The target is a peptidase inhibitor family I36 protein from Actinomadura, or possibly one domain of it.

Target sequence: MRMRSMAAVGVLAGALTVGVTGTAQAAAQNGVCEPGEVCFFWGGDLWGSLSDFSAPVGDFAPYRFISPAPGQGQGVKNNAASVWNRTGLNVHVCYSEWYNGSCDWVGYQSWRNLNYTLNDNASFRFV

Its site combines strand residues Phe41, Trp84, Gln109 and Trp111 with loop residues Val32, Cys33, Trp42, Gly44, Asp45, Leu46, Trp47 and Arg86.

The binder is a 113-residue nanobody, numbered sequentially, that starts without a reliable pose on the target.

Starting sequence: DVQLVESGGGLVQPGGSLRLSCAASESFFKGGPAAWYRQGPGEQRELVAVILSDGSAAYADSVKGRFTISRDNAKNMVYLLMSNLRPEDTAVYYCNRGKRGPWGQGTQVTVSS

Co-folded model of the target and the binder:
Amino acid sequence: MRMRSMAAVGVLAGALTVGVTGTAQAAAQNGVCEPGEVCFFWGGDLWGSLSDFSAPVGDFAPYRFISPAPGQGQGVKNNAASVWNRTGLNVHVCYSEWYNGSCDWVGYQSWRNLNYTLNDNASFRFV
Amino acid sequence: DVQLVESGGGLVQPGGSLRLSCAASESFFKGGPAAWYRQGPGEQRELVAVILSDGSAAYADSVKGRFTISRDNAKNMVYLLMSNLRPEDTAVYYCNRGKRGPWGQGTQVTVSS
């Protein structure tokens, strides 16, 4: 059993050959839905601009849709319609900040249209 | 006026393959996602596959590993390569950029022995 603590984002300058785990999580908010991320889309069926995250978000208020597609620049909070969970963990997308209210469940390595939280979403966490 | 023309459907035996094509008016898919949907008898239209502008693709669980979506942006074409077809894949297949209209006529895929 590996019990190693996960290292924080690699912040070193000039560190060339570091291809390892943690960097996928550090790629959050780059507008590309990469393996290891949870990606929220402006439209249904993974349509439109996305915002990508590698860690739980207690409040979507500071975040915007960033990829170059319809919806770009709009706020994520109360405005996401579908989710692609490219992580190995299950996800709750919740109506209120800090994982409160009704939540939609999104299975690991799965996508879905949001139901209870369709365009009424404020947070998500791994469960 | 936007036109969408799906083609490549047909009658095929289980385990067979088909390649669907979608020709769209210039700019219909420009800069955005492209998708294939299907509608079985008495069912709602459901997403089968989507390909994002960066080439990333996602699939419905029922077709993952058997279907491949691709696009040719220079030709405004979107494709769906369907392999190892099953009777439950029988449906009318449509392309689009989301569930927004307009819709083409679709192309019928029938998987039956």

All structures and outcomes here are computed predictions, untested by experiment. Substitutions always refer to the binder.

## Candidate 1

With Tyr59 to Asp in CDR2, the binder is predicted to hold the target about as firmly as before. Neither version finds a reliable pose, so there are no contacts to compare. The starting design stays.

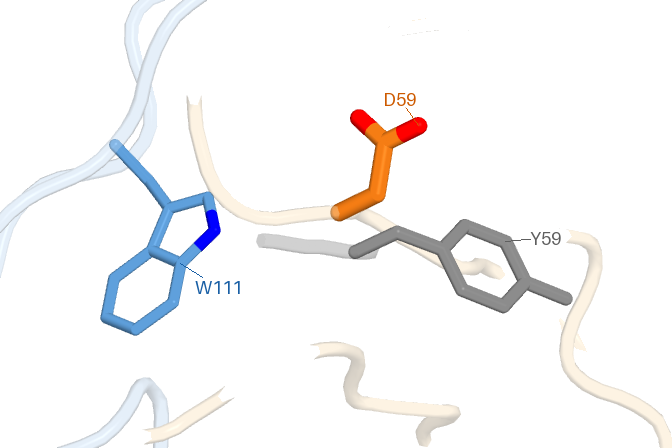
Tyr59 to Asp near target Trp111, with the old side chain gray, the new one orange and target residues blue. The close-ups each come from a single predicted structure, whose polar contacts are dashed; the description keeps to bonds found in a majority of the models.

## Candidate 2

As a result of Pro33 to Asn (CDR1), Ala57 to Ile (CDR2) and Lys99 to Arg (CDR3), predicted affinity rises sharply. A defined pose appears. Asn33 hydrogen-bonds to the backbone of target Leu46, using an amide that proline lacks, while Ile57 grazes target Trp84 and Arg99 grazes target Asp45. The three share the credit, and this becomes the best design so far.

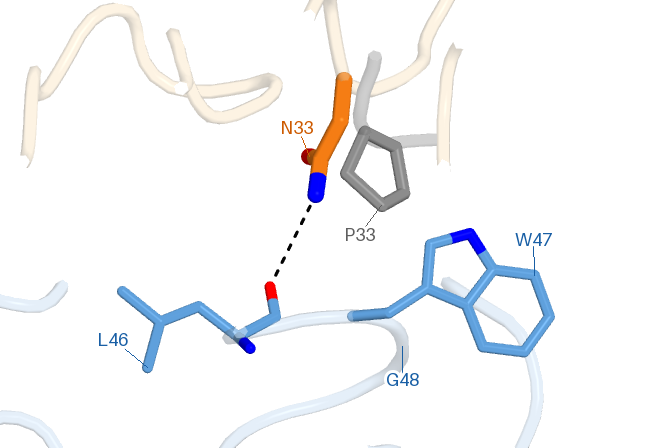
Pro33 to Asn, with target Leu46, Trp47 and Gly48.

## Candidate 3

The takeaway for Ala58 to Tyr (CDR2) and Arg97 to Trp (CDR3) is that predicted binding deteriorates greatly. Ala58 had packed against target Trp84, and Arg97 had brushed target Trp47. With two bulky rings added, no dependable pose remains. Either could be responsible, and both are dropped.

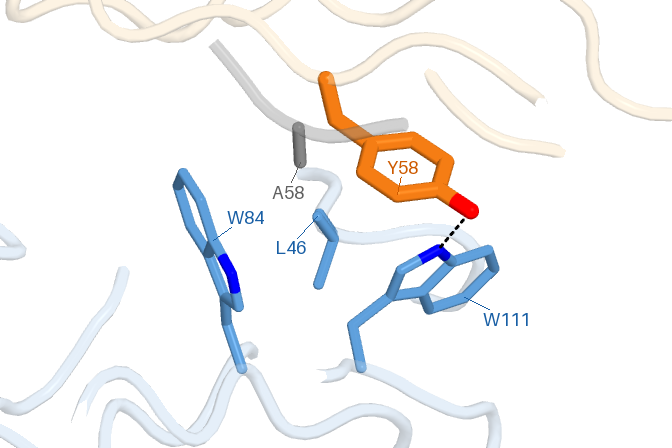
Ala58 to Tyr, with target Leu46, Trp84 and Trp111.

## Candidate 4

Ser56 to Ala in CDR2 is probably a neutral change for predicted binding. Alanine rests against target Trp84 as serine does, suggesting that the hydroxyl is dispensable here, although binder Asp54 loses its contact with target Val32. Serine stays.

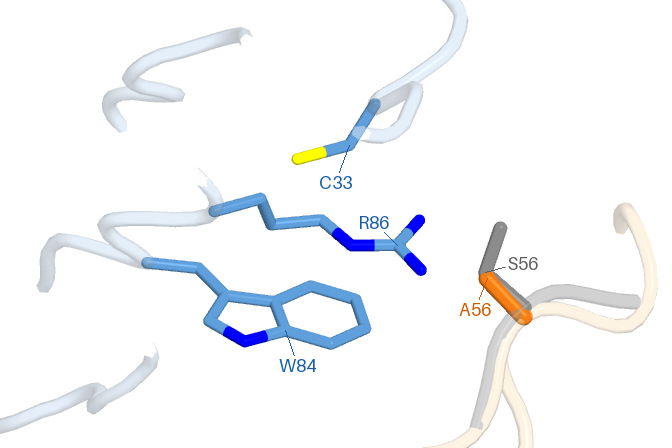
Ser56 to Ala, with target Cys33, Trp84 and Arg86.

## Candidate 5

Given Leu52 to Gln in CDR2, the binder is expected to bind far more loosely. Leucine had packed against target Phe41 and Trp84, and with glutamine the pose becomes uncertain. A polar amide likely suits this aromatic patch poorly, so leucine is kept.

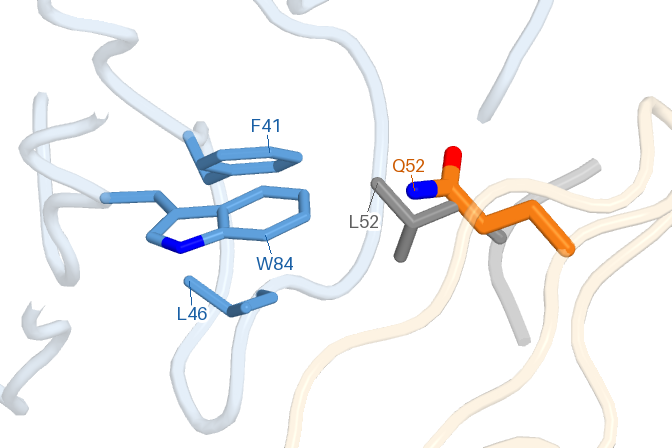
Leu52 to Gln laid onto the earlier design's pose, with target Phe41, Leu46 and Trp84.

## Candidate 6

With Asp54 to Gly, Ile57 to Met and Arg99 to Lys, the modelled hold on the target is much weaker. Gly54 gives up the packing on target Val32, while positions 57 and 99 still only graze the target. Binder Val50 gains contact with target Leu46, and binder Ser56 hydrogen-bonds to target Arg86 and the Cys33 backbone. These gains do not save the candidate, and the loss cannot be assigned to one substitution.

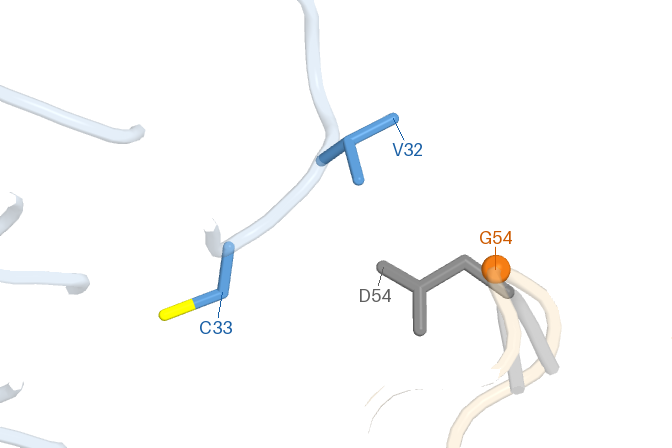
Asp54 to Gly, with target Val32 and Cys33.

## Candidate 7

Following Ser56 to Ala and Arg97 to Gly, predicted affinity is lost. Ala56 still meets target Trp84, Gly97 still skims target Trp47, and binder Asp54 again leaves target Val32. Binder Asp61, Arg99 and Arg100 gain contacts with target Ser110, Asp45 and Trp47, respectively. Since Ala56 alone is neutral, suspicion falls on Gly97, which may make CDR3 too flexible. Neither is kept.

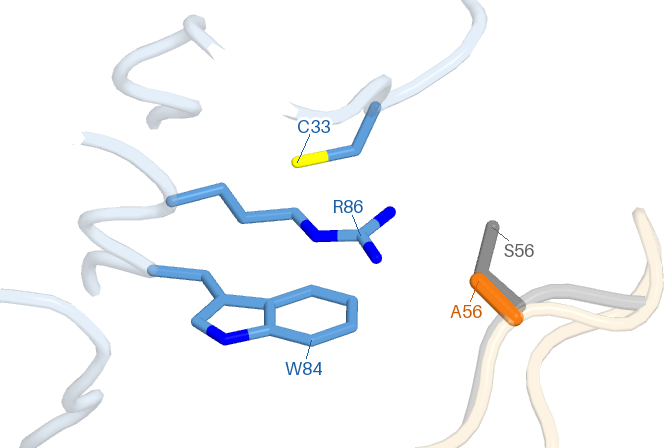
Ser56 to Ala, with target Cys33, Trp84 and Arg86.

## Candidate 8

For Ser53 to Pro in CDR2, the takeaway is a large improvement in predicted binding. Neither residue touches the target steadily, though binder Asp61 gains a hydrogen bond to target Ser110. Proline restricts the backbone and may hold the loop in a shape that presents neighboring Leu52 and Asp54 well. This is now the best design so far.

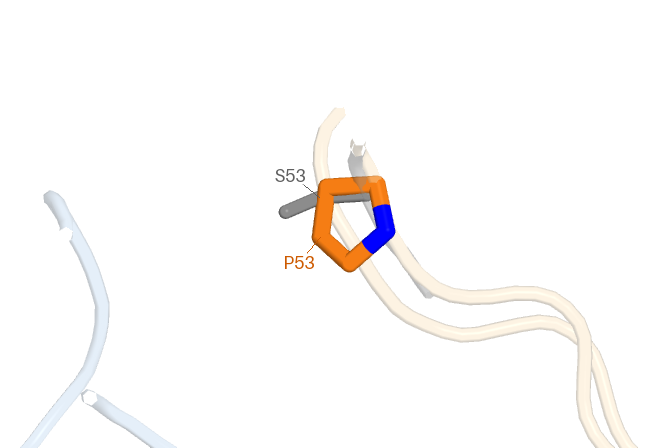
Ser53 to Pro, with no target residue close enough to be drawn.

## Candidate 9

Ala58 to Tyr, this time alone, probably makes a much worse binder. The snug contact with target Trp84 gives way to an unreliable pose, suggesting too little room for a ring. Alanine stays.

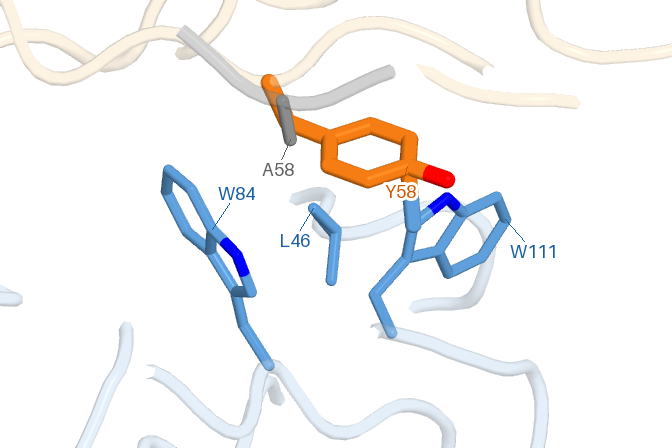
Ala58 to Tyr, with target Leu46, Trp84 and Trp111.

## Candidate 10

Carrying Ile57 to Thr and Arg99 to Ile, the binder is predicted to bind much more loosely. In the best design so far, Arg99 forms a salt bridge with target Asp45. Ile99 trades this for packing on target Asp45 and Trp47, Thr57 still only grazes target Trp84, and binder Asp61 loses its hydrogen bond. The two substitutions cannot be separated, and both are discarded.

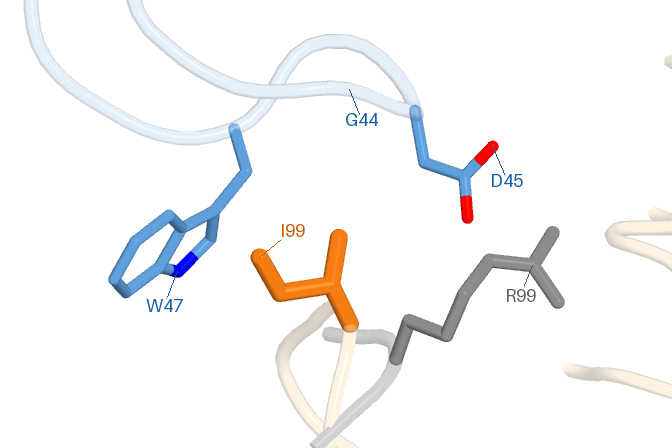
Arg99 to Ile, with target Gly44, Asp45 and Trp47.

## Candidate 11

With Ala58 to Asp, the binder is expected to hold the target far less firmly. No trustworthy pose survives. Aspartate is larger than alanine and charged, likely a costly combination against the ring of target Trp84. It is not kept.

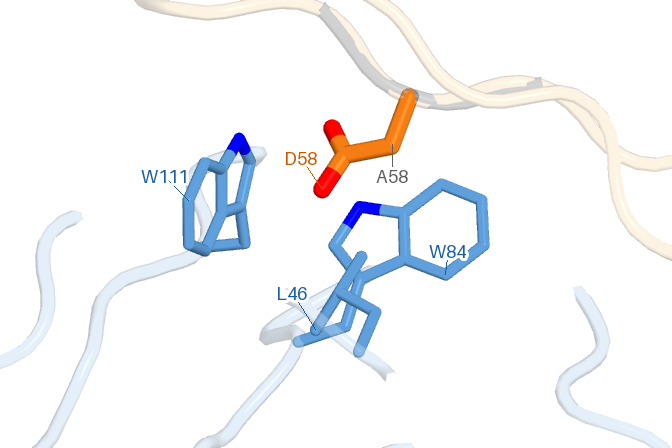
Ala58 to Asp laid onto the earlier design's pose, with target Leu46, Trp84 and Trp111.

## Candidate 12

As a result of Ala58 to Trp and Arg99 to Leu, computed affinity falls steeply. The pose is lost, along with the packing on target Trp84 and the salt bridge to target Asp45. Crowding at position 58 would fit the tyrosine result, but Leu99 may contribute. Both are dropped.

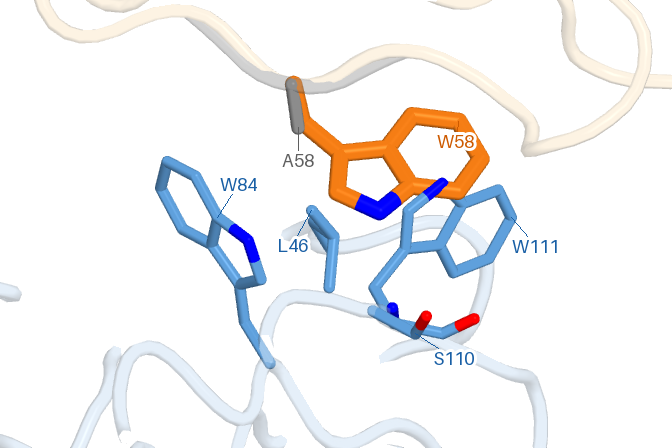
Ala58 to Trp laid onto the earlier design's pose, with target Leu46, Trp84, Ser110 and Trp111.

## Candidate 13

The takeaway for Leu52 to Phe is that modelled binding deteriorates badly. The ring keeps contact with target Phe41 and Trp84 and also reaches Leu46. Binder Ser56 and Arg99 gain contacts with target Arg86 and Gly44, respectively. However, binder Asn33 loses its bond to target Leu46, and framework Tyr37 loses its hydrogen bond and packing with target Asp45. The larger side chain seems to shift the binder off these anchors, so leucine stays.

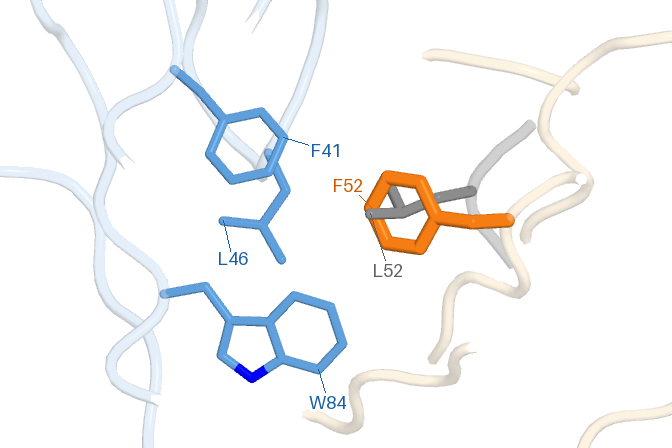
Leu52 to Phe, with target Phe41, Leu46 and Trp84.

## Candidate 14

Arg99 to Lys probably yields a far worse binder. Lysine preserves the salt bridge to target Asp45 and adds packing against it, so the contacts do not explain the drop. Positive charge alone appears insufficient, and arginine is retained.

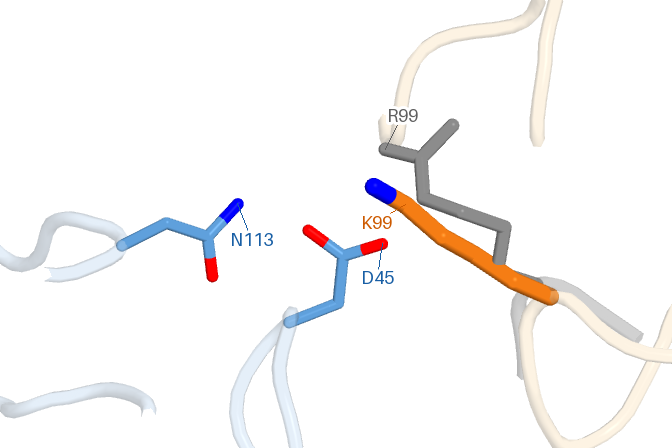
Arg99 to Lys, with target Asp45 and Asn113.

## Candidate 15

With Leu52 to Thr and Ser56 to Arg, much looser binding is predicted. Both original residues had packed on target Trp84, and the pose is now undefined. Threonine may underfill the aromatic patch, while arginine brings bulk and positive charge near target Arg86. Neither is carried forward.

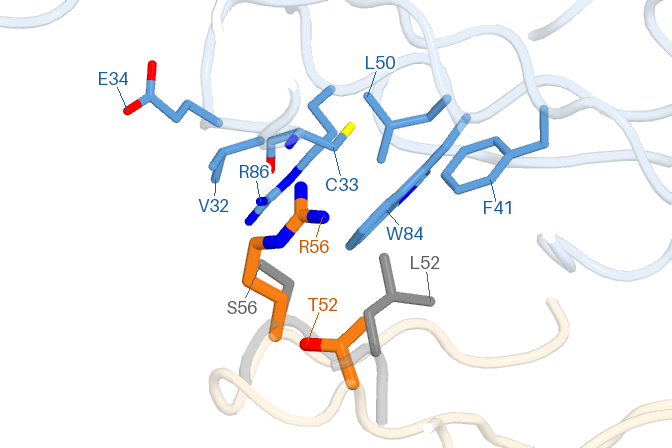
Ser56 to Arg and Leu52 to Thr laid onto the earlier design's pose, with target Val32, Cys33, Glu34, Phe41, Leu50, Trp84 and Arg86.

## Candidate 16

With Ile57 to Met and Arg99 to Pro, the binder is predicted to hold the target more firmly. Met57 still only brushes target Trp84, while Pro99 exchanges the salt bridge for packing on target Trp47. Binder Ser56 gains a hydrogen bond to target Arg86, and binder Asp61 loses its bond to target Ser110. Proline may both stiffen CDR3 and suit the aromatic ring, though its effect is not isolated. The pair enters the best design so far.

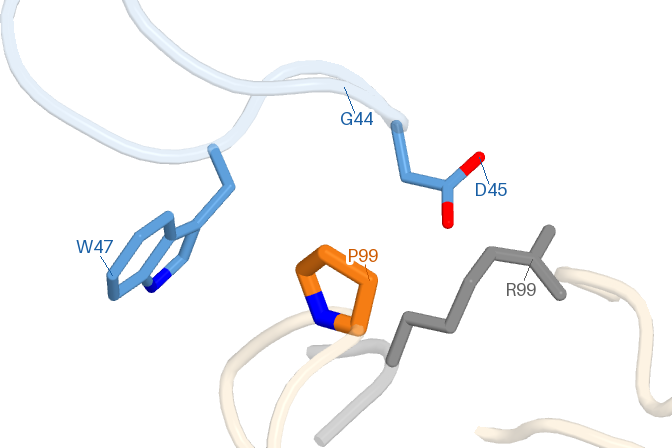
Arg99 to Pro, with target Gly44, Asp45 and Trp47.

## Candidate 17

As a result of Leu52 to Asp and Asp54 to Gln, much of the predicted affinity is lost. A reliable pose disappears, and with it the packing on target Phe41, Trp84 and Val32. A charge in the aromatic patch is a plausible cause, but Gln54 is untested alone. Both are dropped.

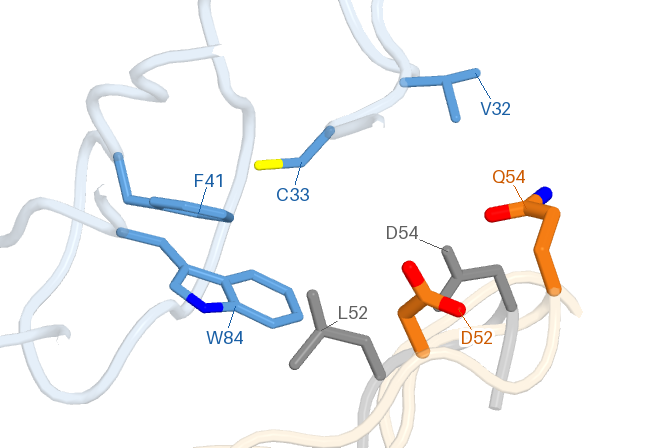
Leu52 to Asp and Asp54 to Gln, with target Val32, Cys33, Phe41 and Trp84.

## Candidate 18

For Leu52 to Asn and Pro99 to Leu, the takeaway is a severe decline in predicted binding. The substitutions replace the residues resting on target Phe41, Trp84 and Trp47, and no clear pose remains. Asparagine echoes the polar glutamine tried earlier, while Leu99 removes a backbone constraint. Neither is kept.

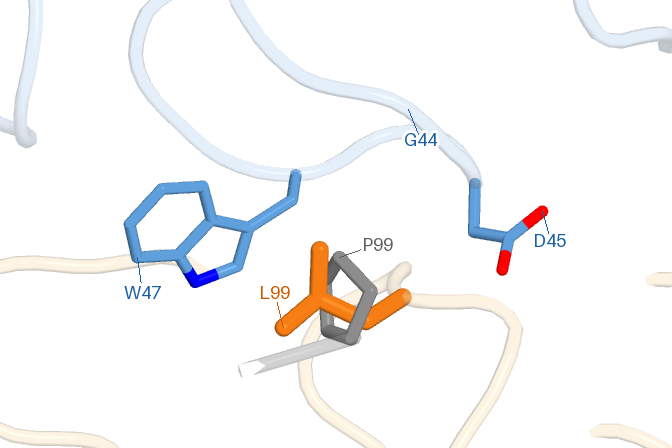
Pro99 to Leu, with target Gly44, Asp45 and Trp47.

## Candidate 19

Ser56 to Gln with Ala58 to Lys probably gives a much weaker binder. Both small residues had sat against target Trp84, with Ser56 also bonding to target Arg86. The longer replacements may crowd this surface, and the pose becomes unreliable. Both are discarded.

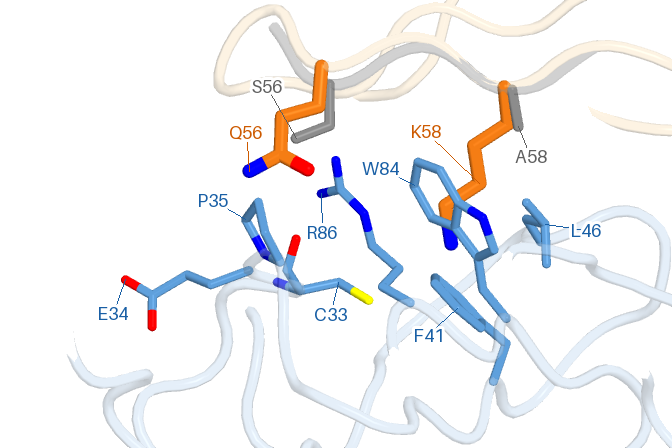
Ala58 to Lys and Ser56 to Gln laid onto the earlier design's pose, with target Cys33, Glu34, Pro35, Phe41, Leu46, Trp84 and Arg86.

## The final design

Candidate 16 is the overall best, carrying Asn33, Pro53, Met57 and Pro99. It has a confidently modelled interface and is predicted to bind far better than the start.

Final sequence: DVQLVESGGGLVQPGGSLRLSCAASESFFKGGNAAWYRQGPGEQRELVAVILPDGSMAYADSVKGRFTISRDNAKNMVYLLMSNLRPEDTAVYYCNRGPRGPWGQGTQVTVSS

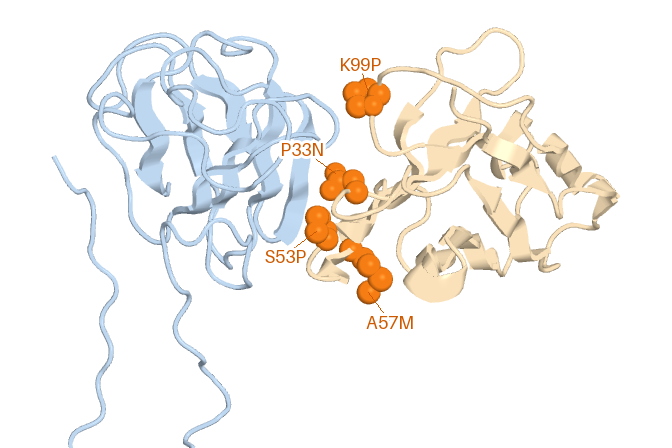
The whole final complex, with the target pale blue, the binder pale orange and side chains that differ from the start as orange spheres.

The predictions favor a close CDR2 fit around target Trp84: leucine at binder position 52, also meeting target Phe41, alanine at 58, and a small residue at 56. Proline at 53 seems to support this fit, and Asp54 rests on target Val32.

Around that core, binder Asn33 bonds to the target Leu46 backbone, Tyr37 to target Asp45, and the Tyr59 backbone to target Trp111. Binder framework Leu47 packs on target Asp45 and Trp111. Proline at 99, accompanied by Met57, is favored against target Trp47, with no salt bridge required.

The predictions argue against polar residues or phenylalanine at 52, anything bulky or charged at 58, lysine at 99 and, less certainly, glycine at 97. Extra contacts offer little when they come at the cost of existing anchors.